The starting design is a 64-residue helical minibinder against a hemerythrin-like domain-containing protein from Hyphomicrobiales. All structures and outcomes described here are computed, and none has been tested experimentally.

Target sequence: MVARAHERKLRLCDALEAIADDLPSRVDPLLCLDVASSLLPMLRASHHFEEEIVFPAFAQTEQRERIVARLRAEHLEDECLAEDLSEALLAHGHGGPIANPEAFGYMLRAFFEALRRHIAFERDHLLPALTDGAG

Starting design: SDEIIKEVKEMLKDFDYDEDIDEMIQFFRDNGLNVSDDLIREAADQDPEYLIVLVRRALREKAQ

Here is the predicted structure of the unmutated complex.
């Protein structure tokens, strides 16, 4: 089995989407615990590696520096949202009700759609620029 | 150095972390690429294609 951070993040997006689809009343507390336990640690580890190794290798021009600045901002926004989502998921996983399912569903969808777009940008544009033999 | 990059890309085509990481680490050592085992493991766990970034960085350092 090939383990890749992007694939792991996309599987978490799929789990978050399943949670959103099961709102307001069918959300599995065990799934919430699983996601809450892995979401923020995985994001922080991936963001740290990208910011330390990947982004410096990519940021060789002023244009690329601006792209990296945007990606760093997205990392911060995604981590903030992940903190809020993880708190809510943990609470439901321990038996708490979902107080405002409509707002929670909106937050889930905003997060996983943004994360999917972020991953797609990295796979389609950033990674090829670093790995192609042309330079 | 182009041959080193080409070989890494070949090794990555069906890369499986559990089966192939030790061979990849040995490849870095055999070619004198000064990258720690821990960083190689971290890159491969994030995305095996990031190993190309590490190889390119190490080749630049070696050329100095």
């Amino acid at each position: 089995m090939v383990a890749r951070a992007h694939e792991r993040k996309l599987r978490l997006c799929d789990a978050l989407e399943a949670i959103a689809d099961d709102l307001p009343s069918r959300v599995d507390p065990l799934l919430c615990l699983d996601v809450a336990s892995s979401l923020l640690p995985m994001l922080r580890a991936s963001h740290h590696f990208e910011e330390e190794i990947v982004f410096p290798a990519f940021a060789q021009t002023e244009q690329r520096e601006r792209i990296v600045a945007r990606l760093r901002a997205e990392h911060l926004e995604d981590e903030c949202l992940a903190e809020d989502l993880s708190e809510a998921l943990l609470a439901h996983g321990h038996g708490g009700p979902i107080a405002n399912p409509e707002a929670f569903g909106y937050m889930l969808r905003a997060f996983f759609e943004a994360l999917r777009r972020h991953i797609a940008f990295e796979r389609d544009h950033l990674l090829p620029a670093l790995t192609d033999g042309a330079g | 150095s182009d041959e080193i990059i080409k070989e890494v890309k070949e090794m990555l085509k069906d890369f499986d972390y559990d089966e192939d990481i030790d061979e990849m680490i040995q490849f870095f050592r055999d070619n004198g690429l000064n990258v720690s085992d821990d960083l190689i493991r971290e890159a491969a766990d994030q995305d095996p294609e990031y190993l190309i970034v590490l190889v390119r960085r190490a080749l630049r350092e070696k050329a100095q």

The binder engages mainly through its third and fourth helices. From helix 3, Leu39 rests on target Ile53, while Glu42 and Ala43 flank target Phe49. Binder Asp45 forms a salt bridge with target Arg8, and Gln46 lies against target Ala5, Ser46 and Phe49, hydrogen bonding to the Ala5 backbone and to Ser46. From helix 4, Tyr50 covers target Phe49, Val54 and Leu127, and Glu49, Ile52 and Val53 meet target Leu127, Thr131 and Leu130, respectively. Binder Lys9 and Arg56 hydrogen bond to the target backbone at Thr131 and Leu130.

Each variant is built on and compared with the parent, the best design up to that point. Swaps always refer to binder residues.

## Variant 1: Leu39→Tyr

Computationally, the binder carrying Leu39→Tyr binds less well than the parent, and the swap is dropped. Tyrosine lies against target Ile53 just as leucine does, and binder Leu54 settles more closely on the same residue. The contacts do not explain the decline, though the larger ring gains no new partner.

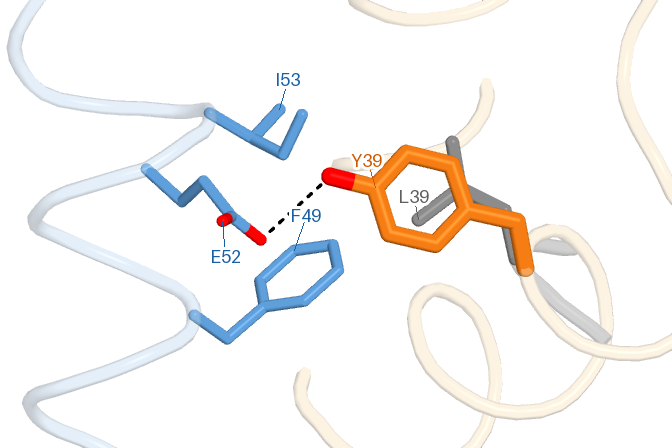
Leu39→Tyr beside target Phe49, Glu52 and Ile53, with the old side chain in gray, the new one in orange and target residues in blue. The close-ups each come from a single predicted structure, whose polar contacts are dashed; the text counts only contacts that most of the models share.

## Variant 2: Leu54→Asn

The Leu54→Asn variant is predicted to bind far less tightly than the parent and is discarded. Leu54, in helix 4, only grazes target Ile53, yet with asparagine the binder cannot be placed reliably. Leucine may support the binder's own hydrophobic packing, which a polar amide would do poorly.

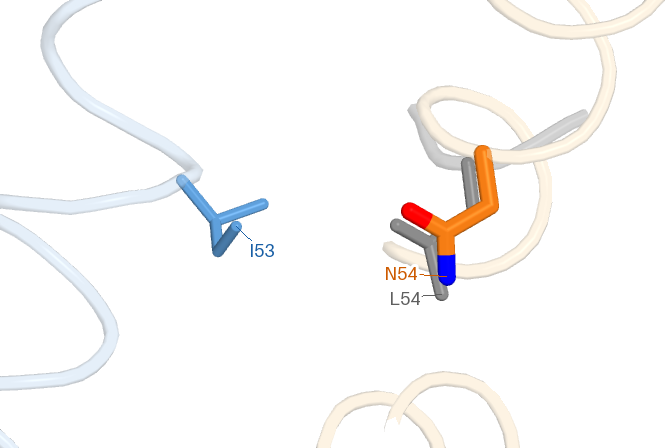
Leu54→Asn near target Ile53.

## Variant 3: Tyr50→Arg, Arg56→Met

This variant shows much weaker predicted binding, and neither swap is kept. In the parent, Tyr50 covers target Phe49, Val54 and Leu127, and Arg56 hydrogen bonds to the backbone of target Leu130. The variant has no dependable binding position. Placing a charge on that hydrophobic patch is a plausible cause, but the swaps are not tested separately.

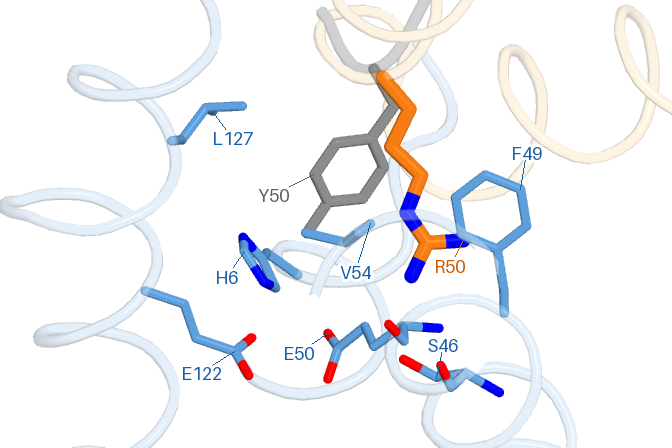
Tyr50→Arg, laid onto the parent's pose, among target residues including Phe49, Val54 and Leu127.

## Variant 4: Ala43→Phe

In the computed comparison, Ala43→Phe fares far worse than the parent and is set aside. The methyl group of Ala43, in helix 3, sits directly against target Phe49. With phenylalanine, no convincing complex forms, which suggests that there is too little room for another ring.

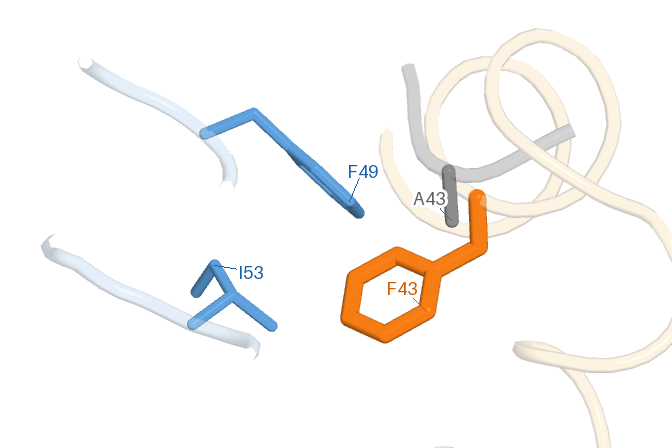
Ala43→Phe beside target Phe49 and Ile53.

## Variant 5: Asp47→Asn

The Asp47→Asn variant is predicted to bind more tightly and becomes the parent. In the loop between helices 3 and 4, aspartate only brushes target His6 and Leu127, whereas asparagine rests against target Ala3. The swap preserves size but removes a charge that has no salt-bridge partner on the target, which probably makes the loop easier to bury.

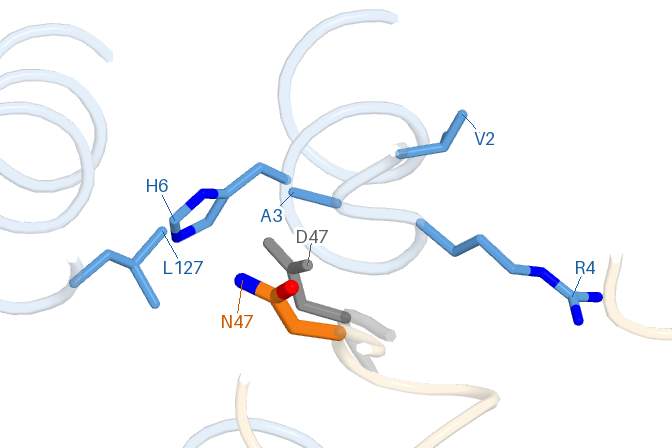
Asp47→Asn among target Val2, Ala3, Arg4, His6 and Leu127.

## Variant 6: Glu49→Arg

The Glu49→Arg variant shows sharply reduced binding in the prediction and is dropped. Near the start of helix 4, Glu49 now lies against target Met1, Leu127 and Thr131. Arginine keeps Met1 and Thr131 and leaves Leu127, a small change for so large an effect. A bulky positive group may be unwelcome beside the target's amino terminus.

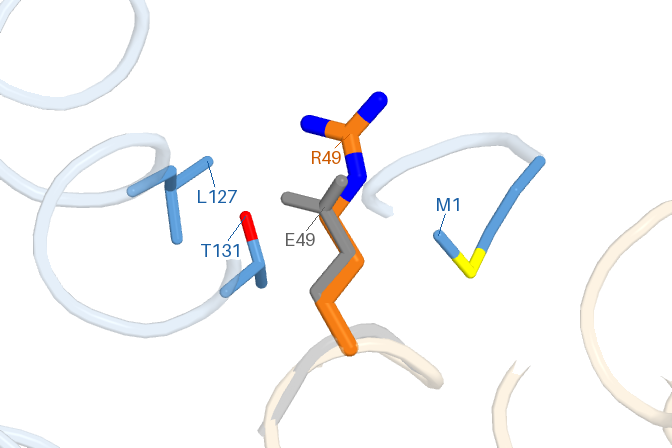
Glu49→Arg beside target Met1, Leu127 and Thr131.

## Variant 7: Leu12→Gln, Arg60→Lys

Computationally, the binder carrying these swaps performs comparably to the parent, which is retained. Neither position, in helices 1 and 4, holds a persistent target contact before or after. Binder Ile52 loses touch with target Thr131 at no evident cost.

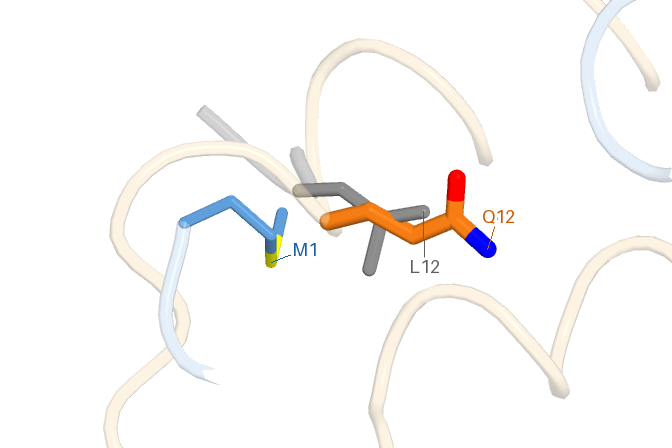
Leu12→Gln with target Met1.

## Variant 8: Asp45→Gly, Glu49→Asp

The modelled complex with this variant is less tight than with the parent, so both swaps are dropped. Asp45 forms salt bridges with target Arg4 and Arg8, while glycine keeps only the backbone hydrogen bond to Arg8. The shorter Asp49 still reaches target Leu127 but no longer Met1 or Thr131. Either loss could matter, and closer contact between binder Leu39 and target Phe49 does not compensate.

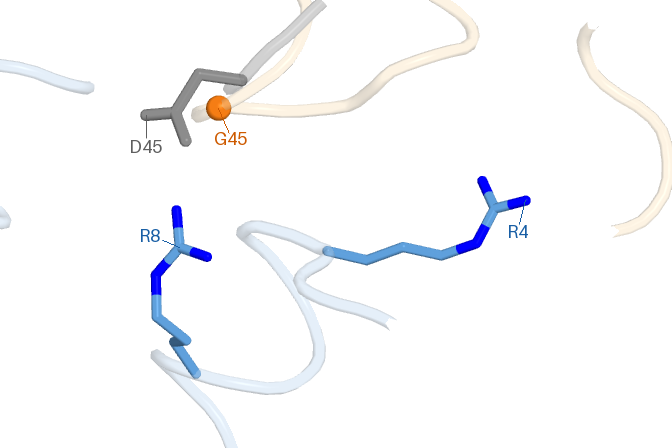
Asp45→Gly beside target Arg4 and Arg8.

## Variant 9: Tyr50→Asn

The Tyr50→Asn variant shows greatly reduced predicted binding and is discarded. Asparagine still touches target Phe49 but gives up Val54 and Leu127. As a lone swap, it supports the inference that position 50 needs a broad, largely nonpolar surface to span this patch.

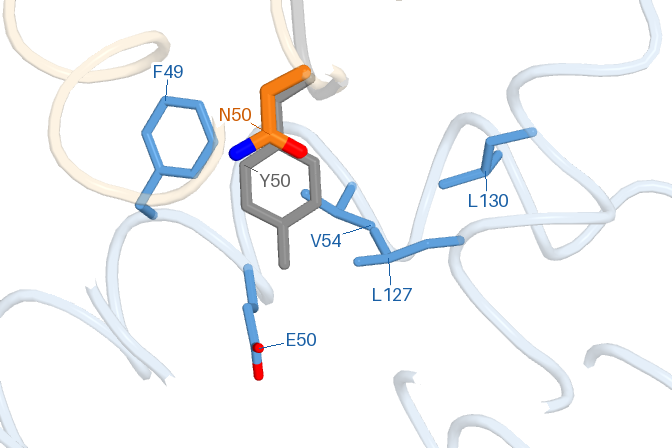
Tyr50→Asn among target Phe49, Glu50, Val54, Leu127 and Leu130.

## Variant 10: Leu39→Phe, Asn47→Phe, Glu49→Ser

In the calculation, this binder compares unfavorably with the parent, and no swap is kept. It also adopts a different pose. Phe47 trades target Ala3 for Leu12, Ala15 and Asp34. Ser49 leaves target Met1, Leu127 and Thr131 to lie against Leu30 and Leu31 and hydrogen bond with Asp34. Position 39 loses its faint contact with target Phe49. Which swap drives the relocation is unresolved.

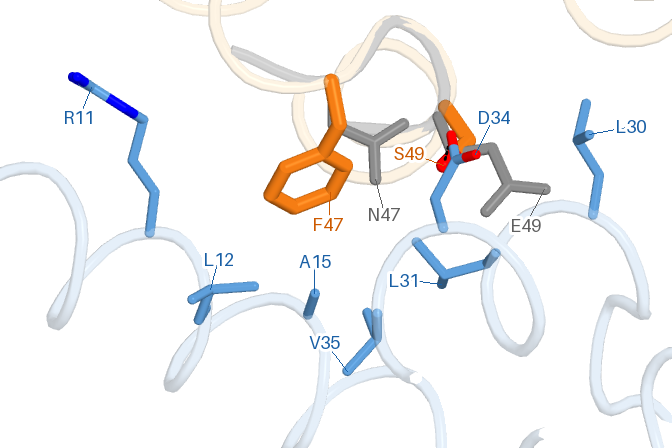
Asn47→Phe and Glu49→Ser, with the old binder laid onto the new pose, near target residues including Leu12, Ala15, Leu30, Leu31 and Asp34.

## Variant 11: Ala43→Val, Leu54→Arg

This variant is expected to bind far less tightly than the parent and is set aside. Ala43 abuts target Phe49 and Leu54 skims target Ile53, but the variant finds no reliable placement. Branched valine may crowd the first site, and arginine puts a charge in place of a hydrophobic side chain at the second. Either could suffice.

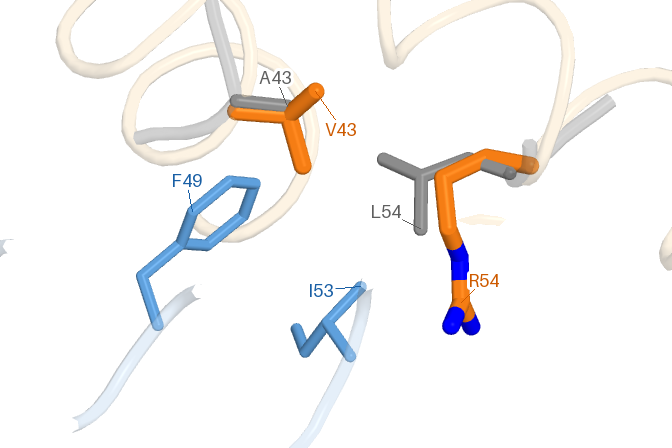
Leu54→Arg and Ala43→Val near target Phe49 and Ile53.

## Variant 12: Leu54→Ile, Arg57→Asp, Arg60→Ser

Predicted binding is essentially unchanged, and the parent stays. Ile54 lightly touches target Phe49 as well as Ile53. Asp57 gives up arginine's marginal contact with target Ile53, and position 60 remains out of contact. Position 54 stays hydrophobic here, and the two arginines appear dispensable.

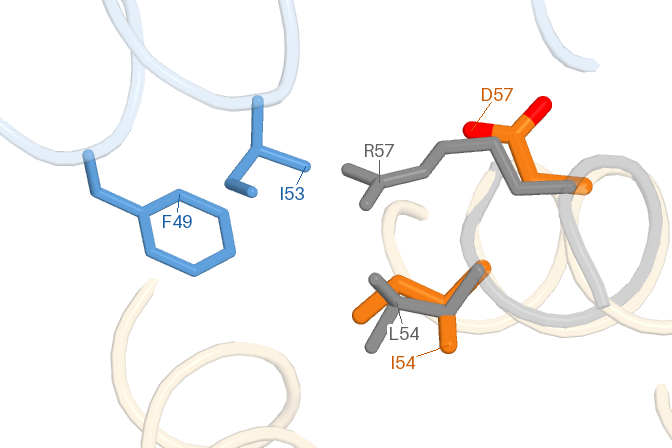
Leu54→Ile and Arg57→Asp near target Phe49 and Ile53.

## Variant 13: Leu39→Tyr, Val53→Arg, Arg56→Gln

Computationally, this binder is far inferior to the parent and is dropped. The pose shifts. Tyr39, in place of a loosely engaged leucine, lies against target His48, Phe49 and Ile53 and hydrogen bonds to His48 and Glu52. Arg53 meets target Ala57 instead of Leu130, and Gln56 loses the hydrogen bond to the target Thr131 backbone.

Elsewhere, binder Glu42 gains a salt bridge with target Arg8, and Asp45 gains backbone bonding and packing with target Arg4. However, the backbone-mediated bonds from binder Lys9, Asp45 and Gln46 to target Thr131, Arg8 and Ala5, respectively, disappear. The new contacts seem a poor exchange for the original seating, though no single swap can be blamed.

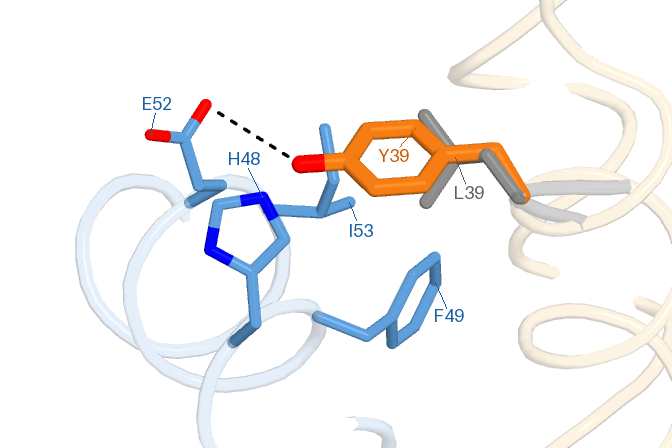
Leu39→Tyr, with the old binder laid onto the new pose, beside target His48, Phe49, Glu52 and Ile53.

## Variant 14: Ile21→Met, Glu49→Leu

This variant is predicted to bind more tightly and replaces the parent, carrying both swaps forward. Position 21, in helix 2, makes no lasting target contact with either side chain. Leu49 keeps target Met1 and Thr131 while losing Leu127, and binder Asp45 loses its backbone bond to target Arg8.

Arg49 has the same partners as Leu49 yet fares badly, so contacts alone do not explain the gain. An uncharged, hydrophobic side chain probably suits these neighbors better, although Met21 could contribute through the fold.

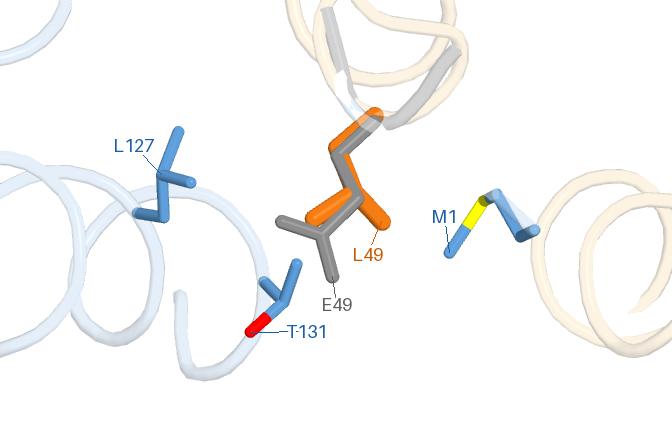
Glu49→Leu beside target Met1, Leu127 and Thr131.

## Variant 15: Asp20→Asn

The Asp20→Asn variant shows unchanged binding in the prediction and is not adopted. Neither side chain at this helix 2 position engages the target. The same substitution helps at position 47, so the benefit of removing a charge appears to depend on its surroundings.

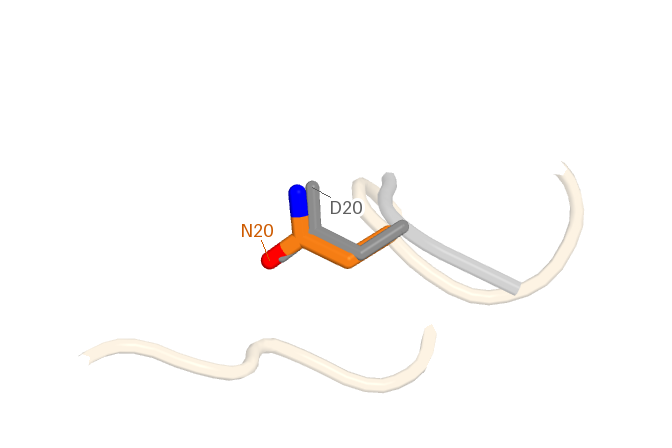
Asp20→Asn, with no target residue close enough to be drawn.

## Variant 16: Ile5→Phe

In the model, the binder carrying Ile5→Phe binds comparably to the parent, which stays. Isoleucine makes no sustained target contact, whereas phenylalanine reaches from helix 1 to target Ala134 and Gly135. Binder Asp45 also regains its backbone bond to target Arg8. The newly contacted residues form the very end of the chain and may be too mobile to offer much.

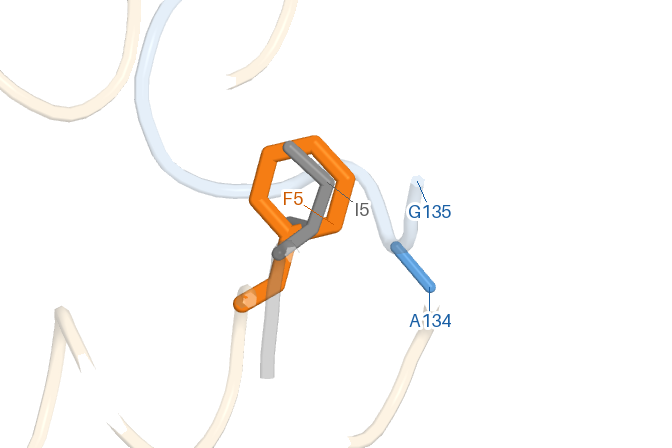
Ile5→Phe beside target Ala134 and Gly135.

## Variant 17: Leu54→Ile

The Leu54→Ile variant is computed to bind about as tightly as the parent and is not carried forward. Isoleucine sits more firmly against target Ile53 than leucine does, without benefit. Hydrophobic character seems to matter more here than exact shape.

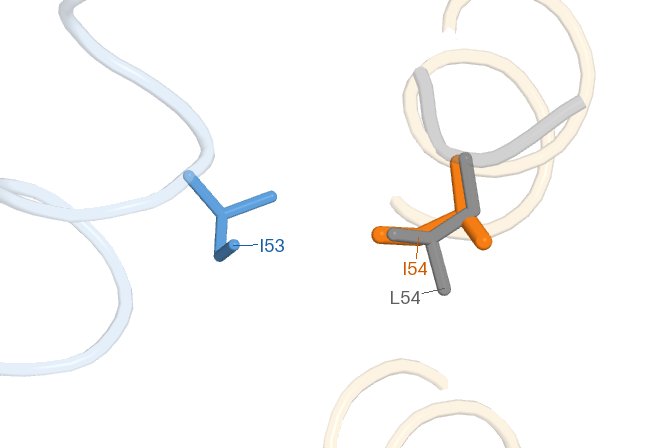
Leu54→Ile beside target Ile53.

## Variant 18: Ala44→Leu, Arg57→Asn

This variant shows much poorer predicted binding and is discarded. Position 44, in helix 3, only skirts target Arg4 before and after. Asn57 loses a faint contact with target Ile53, and binder Tyr50 gains one with target Glu50. These changes do not account for the drop. Because variant 12 tolerates losing Arg57, suspicion falls on Leu44, whose bulk may disturb the binder's own packing.

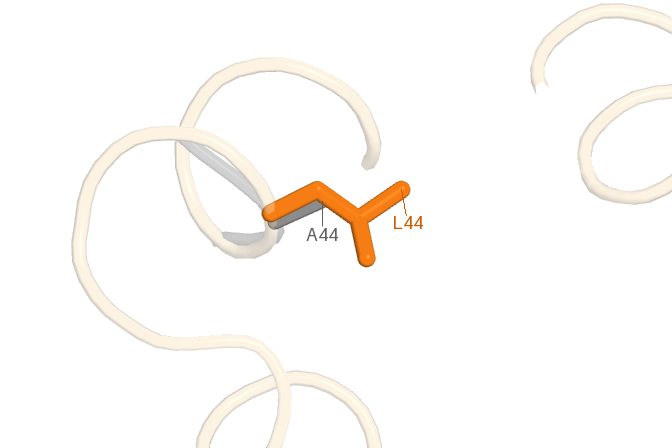
Ala44→Leu, with no target residue close enough to be drawn.

## Variant 19: Lys6→Arg, Gln46→Glu, Arg56→Glu

Computationally, this binder compares favorably with the parent, and all three swaps are kept. Glu46 preserves glutamine's backbone bonds with target Arg4 and Ala5 and its fit against Ala5, Ser46 and Phe49. It adds a salt bridge with target Arg8 and a hydrogen bond to Ser46. Glu56 gives up arginine's bond to the target Leu130 backbone and its contact with Gly133, while position 6 stays clear of the target. Binder Tyr50 also comes to lie against target Glu50. The added charge pairing at position 46 is the likeliest source of the gain, though no variant isolates it.

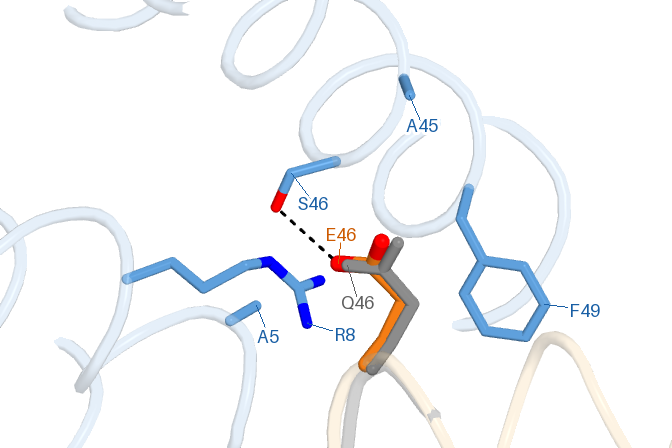
Gln46→Glu among target Ala5, Arg8, Ala45, Ser46 and Phe49.

## The final design

Variant 19 is the best design overall. It carries Lys6→Arg, Ile21→Met, Gln46→Glu, Asp47→Asn, Glu49→Leu and Arg56→Glu, and it is predicted to bind far better than the starting design, with a confidently modelled interface.

Final sequence: SDEIIREVKEMLKDFDYDEDMDEMIQFFRDNGLNVSDDLIREAADENPLYLIVLVERALREKAQ

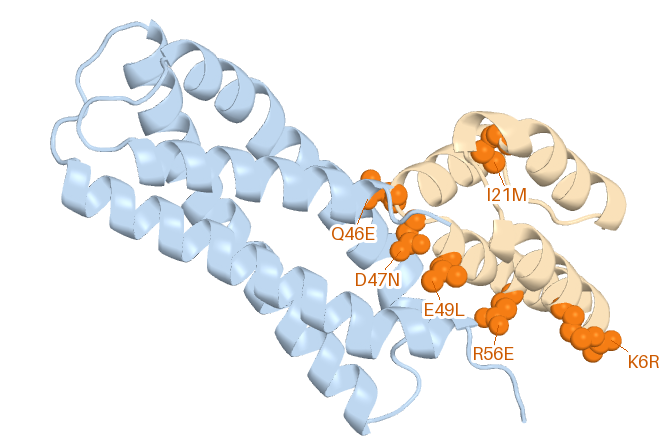
The final complex, with the target in pale blue, the binder in pale orange and the side chains that differ from the start as orange spheres.

## What the target wants from a binder

The predictions favor a binder that pairs acidic side chains with the target's amino-terminal arginines and covers the neighboring hydrophobic surface. Binder Asp45 bridges to target Arg4 and Arg8, and Glu46 joins Arg8 while bonding backbone to backbone with Arg4 and Ala5. Just beyond them, neutral Asn47 is preferred to aspartate against target Ala3, and hydrophobic Leu49 appears to suit target Met1, Leu127 and Thr131.

On the hydrophobic surface, the models favor an aromatic ring at binder position 50, where tyrosine spans target Phe49, Val54 and Leu130 and hydrogen bonds to Glu50. They also favor a small residue at 43 and leucine over tyrosine at 39, both facing target Phe49, and leucine or isoleucine at 54. Binder Val53 contacts target Ile53, Ala57 and Leu130, while Lys9 and Ile52 hold target Thr131.

The predictions argue against bulk at binder position 43 and possibly 44, small polar or charged replacements at 50 and 54, and arginine at 49. Arginine is not required at 56, 57 or 60, and added contacts bring no predicted gain when they involve the tip of the target's tail or come with a displaced pose.